The target is C-type lectin domain family 17, member A-like, from Palaemon carinicauda.

Target sequence: MGNLKLFVLFGFILQLGSSYQLTSDAGRIGPCPHPYEDVGGHCLHFTDVVKGNWSEMREYCHEVGGEMLKLDDANLIYDIQRYVEDDRVTASYFYVGGSDLDHEGDWRWTDGSPVKMRSPFWGFNCGADGFTREPTNKEGEDCLYISKSSFFFMHDCFCTNKYSVICEY

Starting binder sequence: SEEEIDRKAIKAFYDFAQLLNDGYPKEEVLAFLDETVKKYGTTKIGKKYIAAALKIYKHWFKDELTPEELKKANELLAQVQ

In silico complex, binder last:
Amino acid sequence: MGNLKLFVLFGFILQLGSSYQLTSDAGRIGPCPHPYEDVGGHCLHFTDVVKGNWSEMREYCHEVGGEMLKLDDANLIYDIQRYVEDDRVTASYFYVGGSDLDHEGDWRWTDGSPVKMRSPFWGFNCGADGFTREPTNKEGEDCLYISKSSFFFMHDCFCTNKYSVICEY
Amino acid sequence: SEEEIDRKAIKAFYDFAQLLNDGYPKEEVLAFLDETVKKYGTTKIGKKYIAAALKIYKHWFKDELTPEELKKANELLAQVQ
Repeated sequence: MGNLKLFVLFGFILQLGSSYQLTSDAGRIGPCPHPYEDVGGHCLHFTDVVKGNWSEMREYCHEVGGEMLKLDDANLIYDIQRYVEDDRVTASYFYVGGSDLDHEGDWRWTDGSPVKMRSPFWGFNCGADGFTREPTNKEGEDCLYISKSSFFFMHDCFCTNKYSVICEY
Repeated sequence: SEEEIDRKAIKAFYDFAQLLNDGYPKEEVLAFLDETVKKYGTTKIGKKYIAAALKIYKHWFKDELTPEELKKANELLAQVQ
């Protein structure tokens, strides 16, 4: 009698609690919290006028409750393209959550997982010695960005460049 | 739908980049691009990405293309610009 009423009430509370519990599974569990928006089933936040170096923009993502984007899904590129197309965002360069700051040449996402070096998401660079794939591995270019003009390929750059960021919740 | 074509064009663009990573010969990459133009070369976004792939192709193989291959690449590029 008392145990059944308690389980029903507790089950009600647990169901409500589960409805706002956020996870990184295949489905979005709830509406995106401000300032995040639904972009291709992901809660993303693009800064437009707010710019900074890589570390400053990572801290900004933490301040808004997220982390810098881990870019490993070609389907998301379409949704990013649609979001930033046609004056929705005036910024052209966006930091993402990859760096080799801890160990030169060892590219890692902010969650510690490796950036795949043979990933098709690495961009192309036309240099004096011909056409090459990113990263260029130039000394001091330890941070990843994407841009409208590079078809959202990943490129390495100086972490001191002042860019926008994509945060993921 | 237009969205479906666009998603497939973008995927094909990154598949093209992977073919280059894997050292596929210029003839097979050109055949892939020809097919990509036929399937997905009709929308604004599809044309944008496929044109970029063709420009990368011409630059990647610039000293290796036969006159026939260069002509074909330019014809494909004209279809998506």

Every structure and binding effect described here is predicted by computation, not measured.

## Candidate 1

The binder takes Ala9→Gly and Ile56→Met. Ala9, in helix 1, has no lasting target contact, while Ile56, in helix 3, rests on target Phe124 and Phe131.

With both in place, predicted binding is stronger than for the starting binder, and this becomes the working design. The binder shifts, and Met56 meets target Phe121, Phe131 and Phe153. Binder Tyr14 trades its hydrogen bond to the target's Phe151 backbone for bonds to Phe152 and Met154. Flexible methionine may fit better among the rings, though Gly9, still without contacts, could contribute.

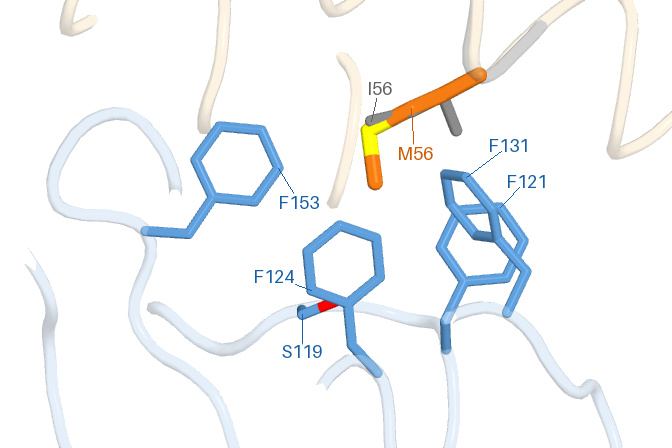
Ile56→Met near target Phe121, Phe124, Phe131 and Phe153, with the old side chain gray, the new one orange and target residues blue. Throughout, dashed lines are the polar contacts of just the one model drawn; the text counts only contacts that most of the models share.

## Candidate 2

Glu3→Asp and Tyr14→Glu alter helix 1. Glu3 touches target Tyr78. Tyr14 lies against target Ile77 and Met117 and makes those two backbone bonds.

Placed in the working design, the pair shifts predicted binding very unfavorably. No reliable complex emerges. Putting a charge where a ring met nonpolar residues is a plausible cause, although the swaps are not separated.

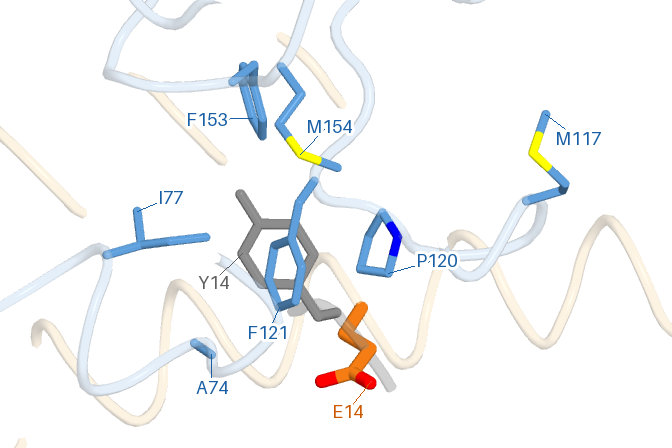
Tyr14→Glu beside target Ile77, Met117 and Met154.

## Candidate 3

Glu3→Leu replaces the binder glutamate that touches target Tyr78.

The prediction reads likely tighter than the working design, so Leu3 is kept. It makes no persistent contact itself, but the binder moves. Its Lys11 takes over from Asp6 and Arg7 against target Tyr78, and its Phe13 gains target Phe151. Binder Arg7 also loses a hydrogen bond and approaches the like-charged target Arg82. Any benefit seems indirect, through this reseating.

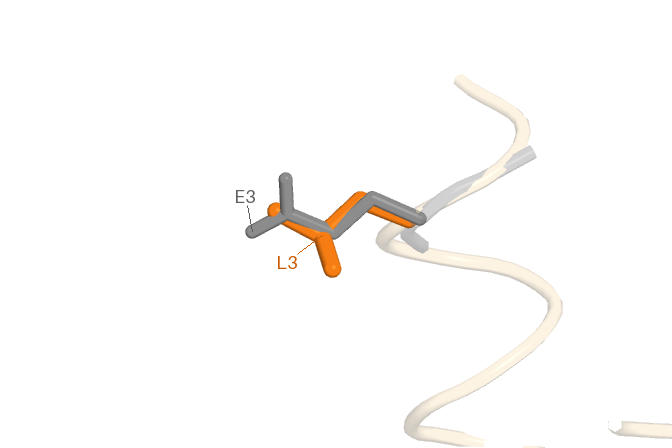
Glu3→Leu, with no target residue near enough to draw.

## Candidate 4

Asp15→His and Gln18→Val fall in helix 1. Asp15 grazes target Asn75, while Gln18 sits against target Ala74 and hydrogen-bonds to its backbone.

This variant's predicted engagement with the target fades sharply, and its placement is uncertain. Valine cannot make glutamine's side-chain hydrogen bond and is less suited to a helix, though His15 may share the responsibility.

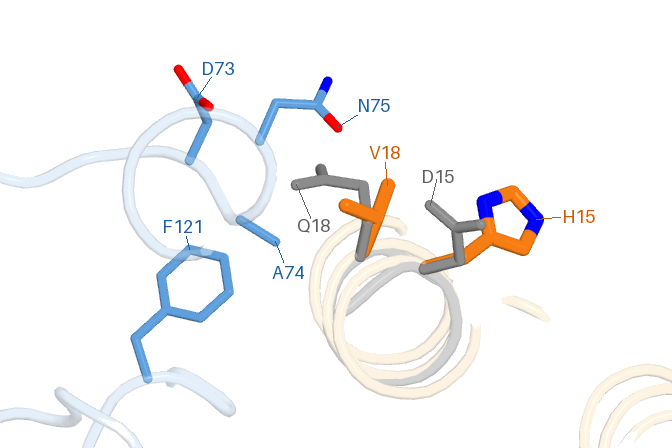
Gln18→Val and Asp15→His near target Ala74 and Asn75.

## Candidate 5

Asp15→Thr changes the binder residue skimming target Asn75, and His59→Gln changes a helix 3 residue resting on target Phe131.

With these swaps, modelled binding is far weaker than for the working design. Gln59 keeps Phe131, Thr15 has no regular partner, and binder Asn21 loses its hydrogen bonds to target Lys116. That loss may matter, but cannot be assigned to either swap.

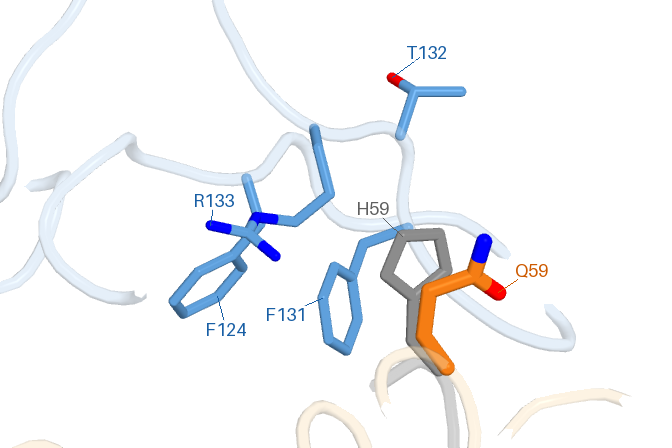
His59→Gln near target Phe124, Phe131 and Arg133.

## Candidate 6

His59→Asn puts a short amide at the binder position against target Phe131.

The swap shifts predicted binding favorably and joins the working design. Asn59 touches the same ring, so the contacts do not explain the gain. Because the glutamine came with a second swap, the two amides cannot be compared directly.

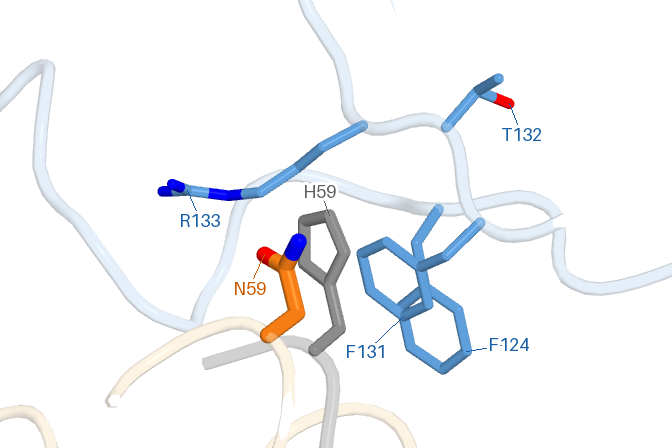
His59→Asn near target Phe124, Phe131 and Arg133.

## Candidate 7

Ala17→Trp and Asn21→Val sit a turn apart in helix 1. Ala17 brushes target Ala74, Pro120, Phe121 and Phe153. Asn21 hydrogen-bonds to target Lys116 and lies against Pro120 and Phe121.

The variant is predicted to be much looser than the working design. It docks differently, with Trp17 on target Phe131 and Phe153, and Val21 on Phe124 and Phe131. Added bulk and the loss of a polar anchor may together dislodge the helix.

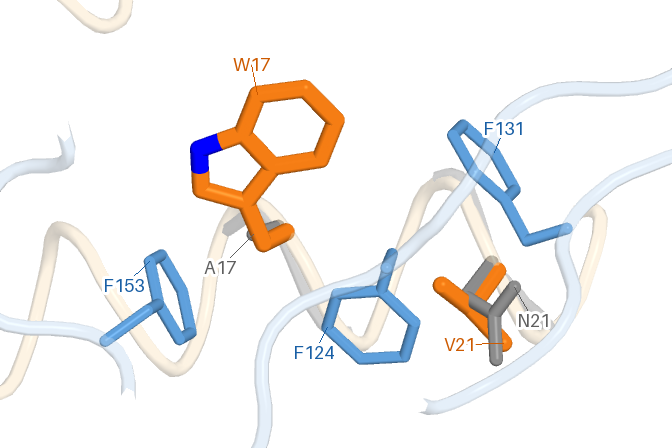
Asn21→Val and Ala17→Trp with target Phe124, Phe131 and Phe153.

## Candidate 8

Lys11→Phe and Gln18→Ile replace helix 1 residues that lean on target Tyr78 and bond to the Ala74 backbone, respectively.

Computed engagement drops steeply, leaving no dependable binding arrangement. Isoleucine, like valine, cannot supply the bond to Ala74, though the effect of Phe11 is unresolved.

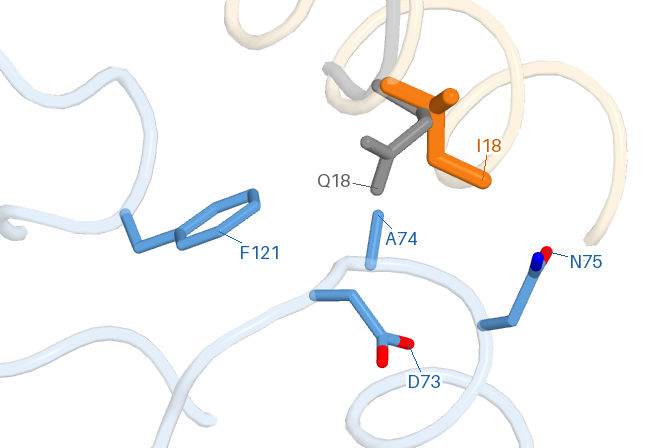
Gln18→Ile near target Asp73, Ala74 and Asn75.

## Candidate 9

The binder receives Phe13→Tyr and Ala17→Asn. Phe13 nestles against target Phe151 and Phe153, and Ala17 lightly contacts the neighboring patch around Pro120 and Phe121.

With the pair in place, expected binding is far weaker than for the working design, and the complex is poorly defined. Both swaps add polar groups to a nonpolar surface, where they may be buried without partners.

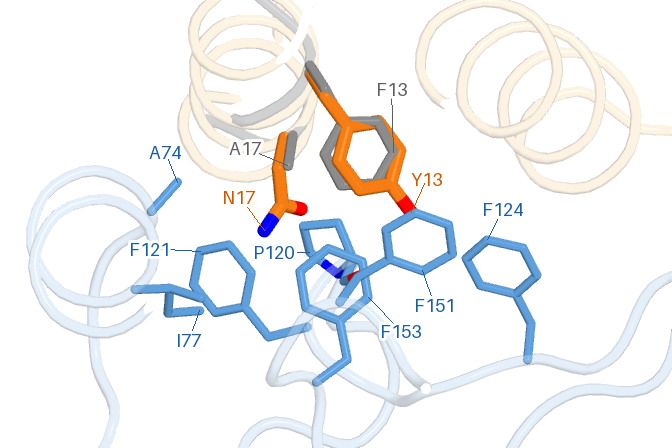
Ala17→Asn and Phe13→Tyr near target Phe121, Phe151 and Phe153.

## Candidate 10

Tyr14→Trp and Leu20→Glu both change helix 1. Tyr14 now contacts target Ile77, Tyr78, Gln81 and Phe153 and hydrogen-bonds to the Phe151 backbone. Leu20 covers target Pro120.

Together they move predicted binding strongly for the worse, with no trustworthy placement. Tryptophan is larger and lacks tyrosine's hydroxyl, while glutamate puts a charge against proline. Either could be costly.

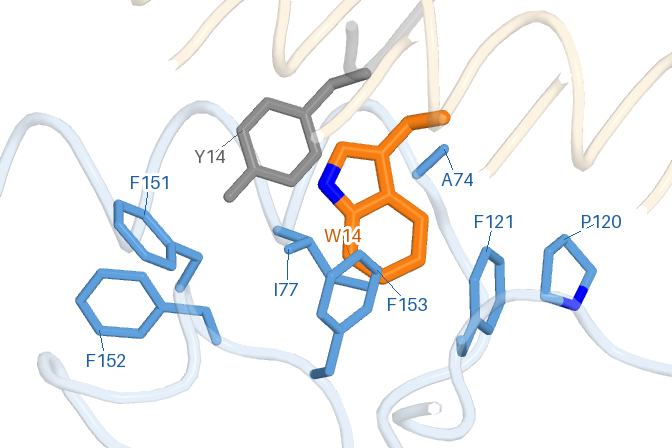
Tyr14→Trp among target Ile77, Phe151 and Phe153.

## Candidate 11

Ala17→Tyr enlarges the binder side chain that just reaches target Ala74, Pro120, Phe121 and Phe153.

The predicted result is a far looser binder, with no settled position on the target. This swap stands alone, and it agrees with the tryptophan and asparagine variants. Alanine's light contacts probably mark a close approach with little spare room.

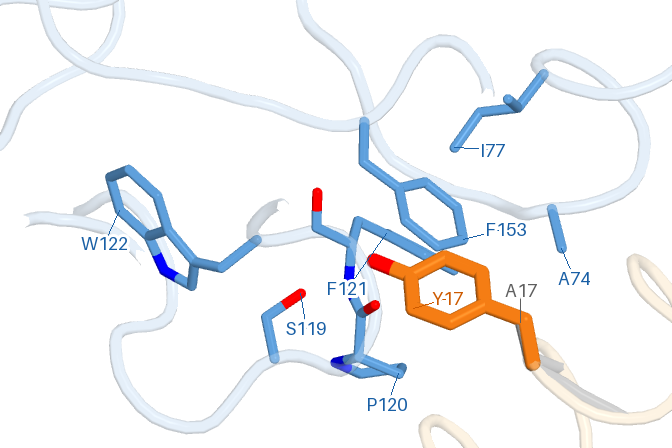
Ala17→Tyr near target Ala74, Pro120, Phe121 and Phe153.

## Candidate 12

Gln18→Phe replaces the binder's link to target Ala74, and Trp60→Tyr changes helix 3. Trp60 lies along target Arg118, Ser119 and Pro120, with a backbone hydrogen bond to Arg118.

Modelled engagement falls away markedly, and no convincing complex forms. Phenylalanine cannot make the Ala74 bond, and tyrosine may cover the loop less fully than tryptophan.

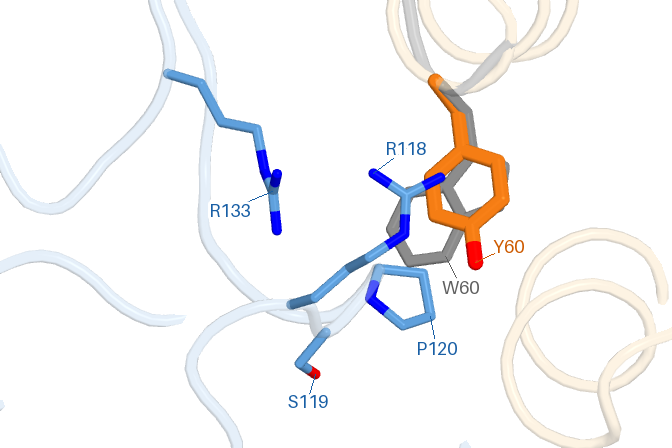
Trp60→Tyr beside target Arg118, Ser119 and Pro120.

## Candidate 13

Ile10→Leu and Tyr14→Arg occupy successive turns of helix 1. Both original residues touch target Tyr78, and Tyr14 also reaches Ile77, Gln81, Phe153 and the Phe151 backbone.

With these two, predicted binding is much weaker than for the working design, and the docking is unreliable. Glutamate, tryptophan and arginine at position 14 all accompany large losses, suggesting a need for tyrosine's shape and hydroxyl, though each has a companion swap.

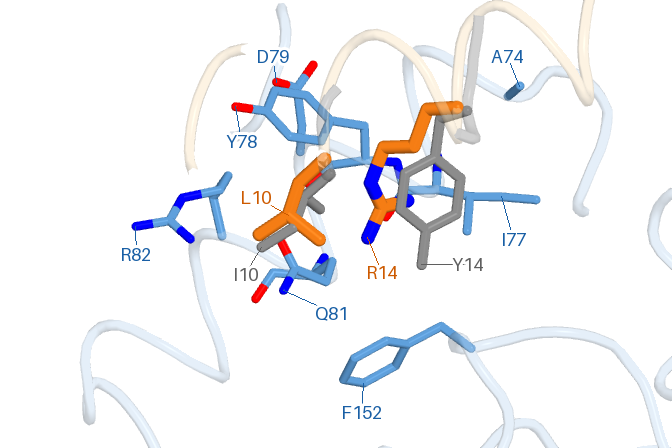
Tyr14→Arg and Ile10→Leu near target Ile77, Tyr78 and Gln81.

## Candidate 14

Ile10→Leu is paired with Leu20→Phe. Binder Ile10 rests on target Tyr78, and binder Leu20 on target Pro120.

The combination shifts computed binding heavily downward and yields no credible placement. Both positions stay nonpolar, so shape may matter here. Leu10 appears in two large losses, but never alone.

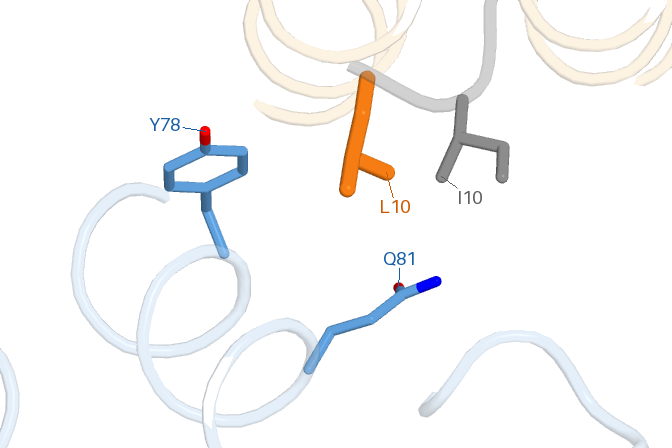
Ile10→Leu beside target Tyr78 and Gln81.

## Candidate 15

Lys55→Arg changes a helix 3 residue lying on target Cys126 and Phe131. Pro67→Glu changes a helix 4 residue with no sustained target contact.

The forecast is a tighter binder than the working design, and both swaps carry forward. Arg55 keeps the same partners, and Glu67 has none. Arginine's flat guanidinium group may suit the phenylalanine ring, but unchanged contacts leave the cause open.

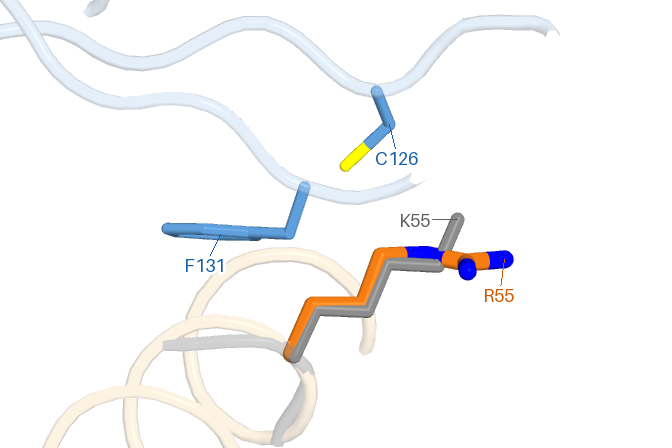
Lys55→Arg against target Cys126 and Phe131.

## Candidate 16

The binder takes Leu20→Glu and Met56→Leu. Leu20 covers target Pro120, and Met56 now sits among target Phe124, Phe131 and Phe153.

Predicted engagement weakens greatly. Glu20 keeps Pro120 and forms a salt bridge with target Arg133, while Leu56 exchanges Phe153 for Arg133. Binder Gln18, Asn21 and Trp60 lose hydrogen bonds to target Ala74, Lys116 and Arg118, respectively. The new ion pair apparently cannot offset these losses. Like isoleucine earlier, branched leucine misses Phe153, hinting that methionine's reach matters.

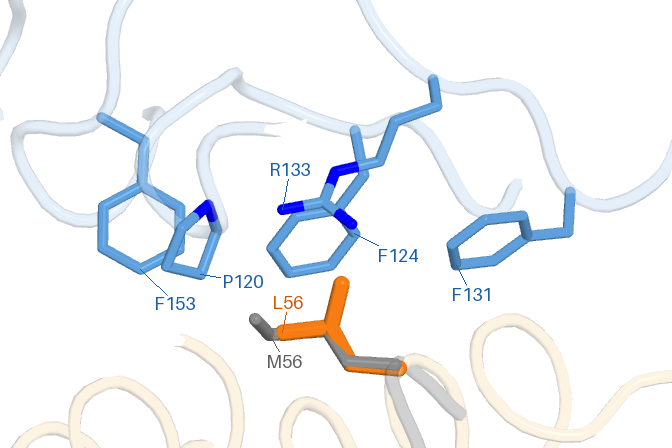
Met56→Leu near target Phe124, Phe131, Arg133 and Phe153.

## Candidate 17

Gln18→Arg and Asn21→Glu put charges on helix 1, replacing the amides that hydrogen-bond to target Ala74 and Lys116, respectively.

With both present, expected binding is far weaker than for the working design, and the binder finds no clear position. Although glutamate could in principle pair with Lys116, these sites may depend more on the length and bonding geometry of the neutral amides.

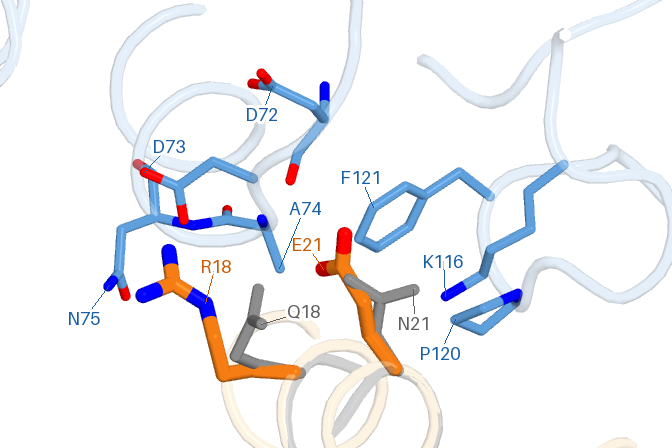
Asn21→Glu and Gln18→Arg near target Ala74, Lys116, Pro120 and Phe121.

## What the predictions favor

The best design is candidate 15, carrying Glu3→Leu, Ala9→Gly, Lys55→Arg, Ile56→Met, His59→Asn and Pro67→Glu. Its modelled interface is confident, and its predicted binding is far better than the starting binder's.

Final binder sequence: SELEIDRKGIKAFYDFAQLLNDGYPKEEVLAFLDETVKKYGTTKIGKKYIAAALRMYKNWFKDELTEEELKKANELLAQVQ

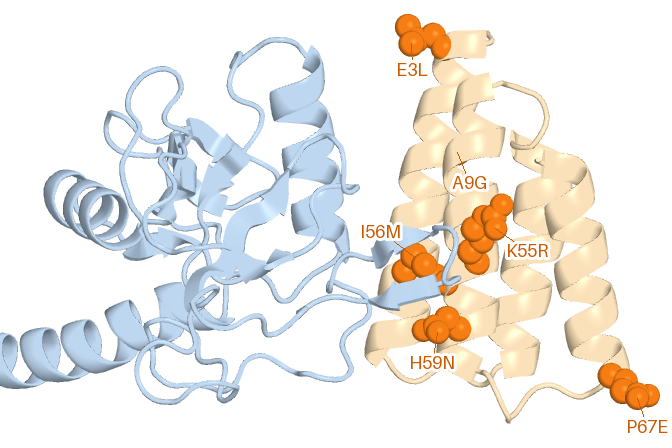
The final complex, with the target pale blue, the binder pale orange and side chains that differ from the start as orange spheres.

The predictions favor closely fitted nonpolar contacts bordered by neutral hydrogen-bonding groups. On binder helix 1, that means Ile10 against target Tyr78, Phe13 against Phe151 and Phe153, and Leu20 over Pro120. Binder Tyr14 supplies both a ring and a bond to the target's Phe151 backbone, while position 17 is best left as small as alanine. The amides of binder Gln18 and Asn21 link to target Ala74 and Lys116.

On helix 3, the favored side chains are flexible Met56 among the target's phenylalanines, Arg55 and a short Asn59 against target Phe131, and a broad Trp60 along the target loop from Arg118 to Pro120.

The predictions argue most directly against bulk at binder position 17. With less certainty, since these swaps come in pairs, they also discourage replacing Tyr14, adding charge or a ring at position 20, and exchanging the amides at 18 and 21 for nonpolar or charged groups.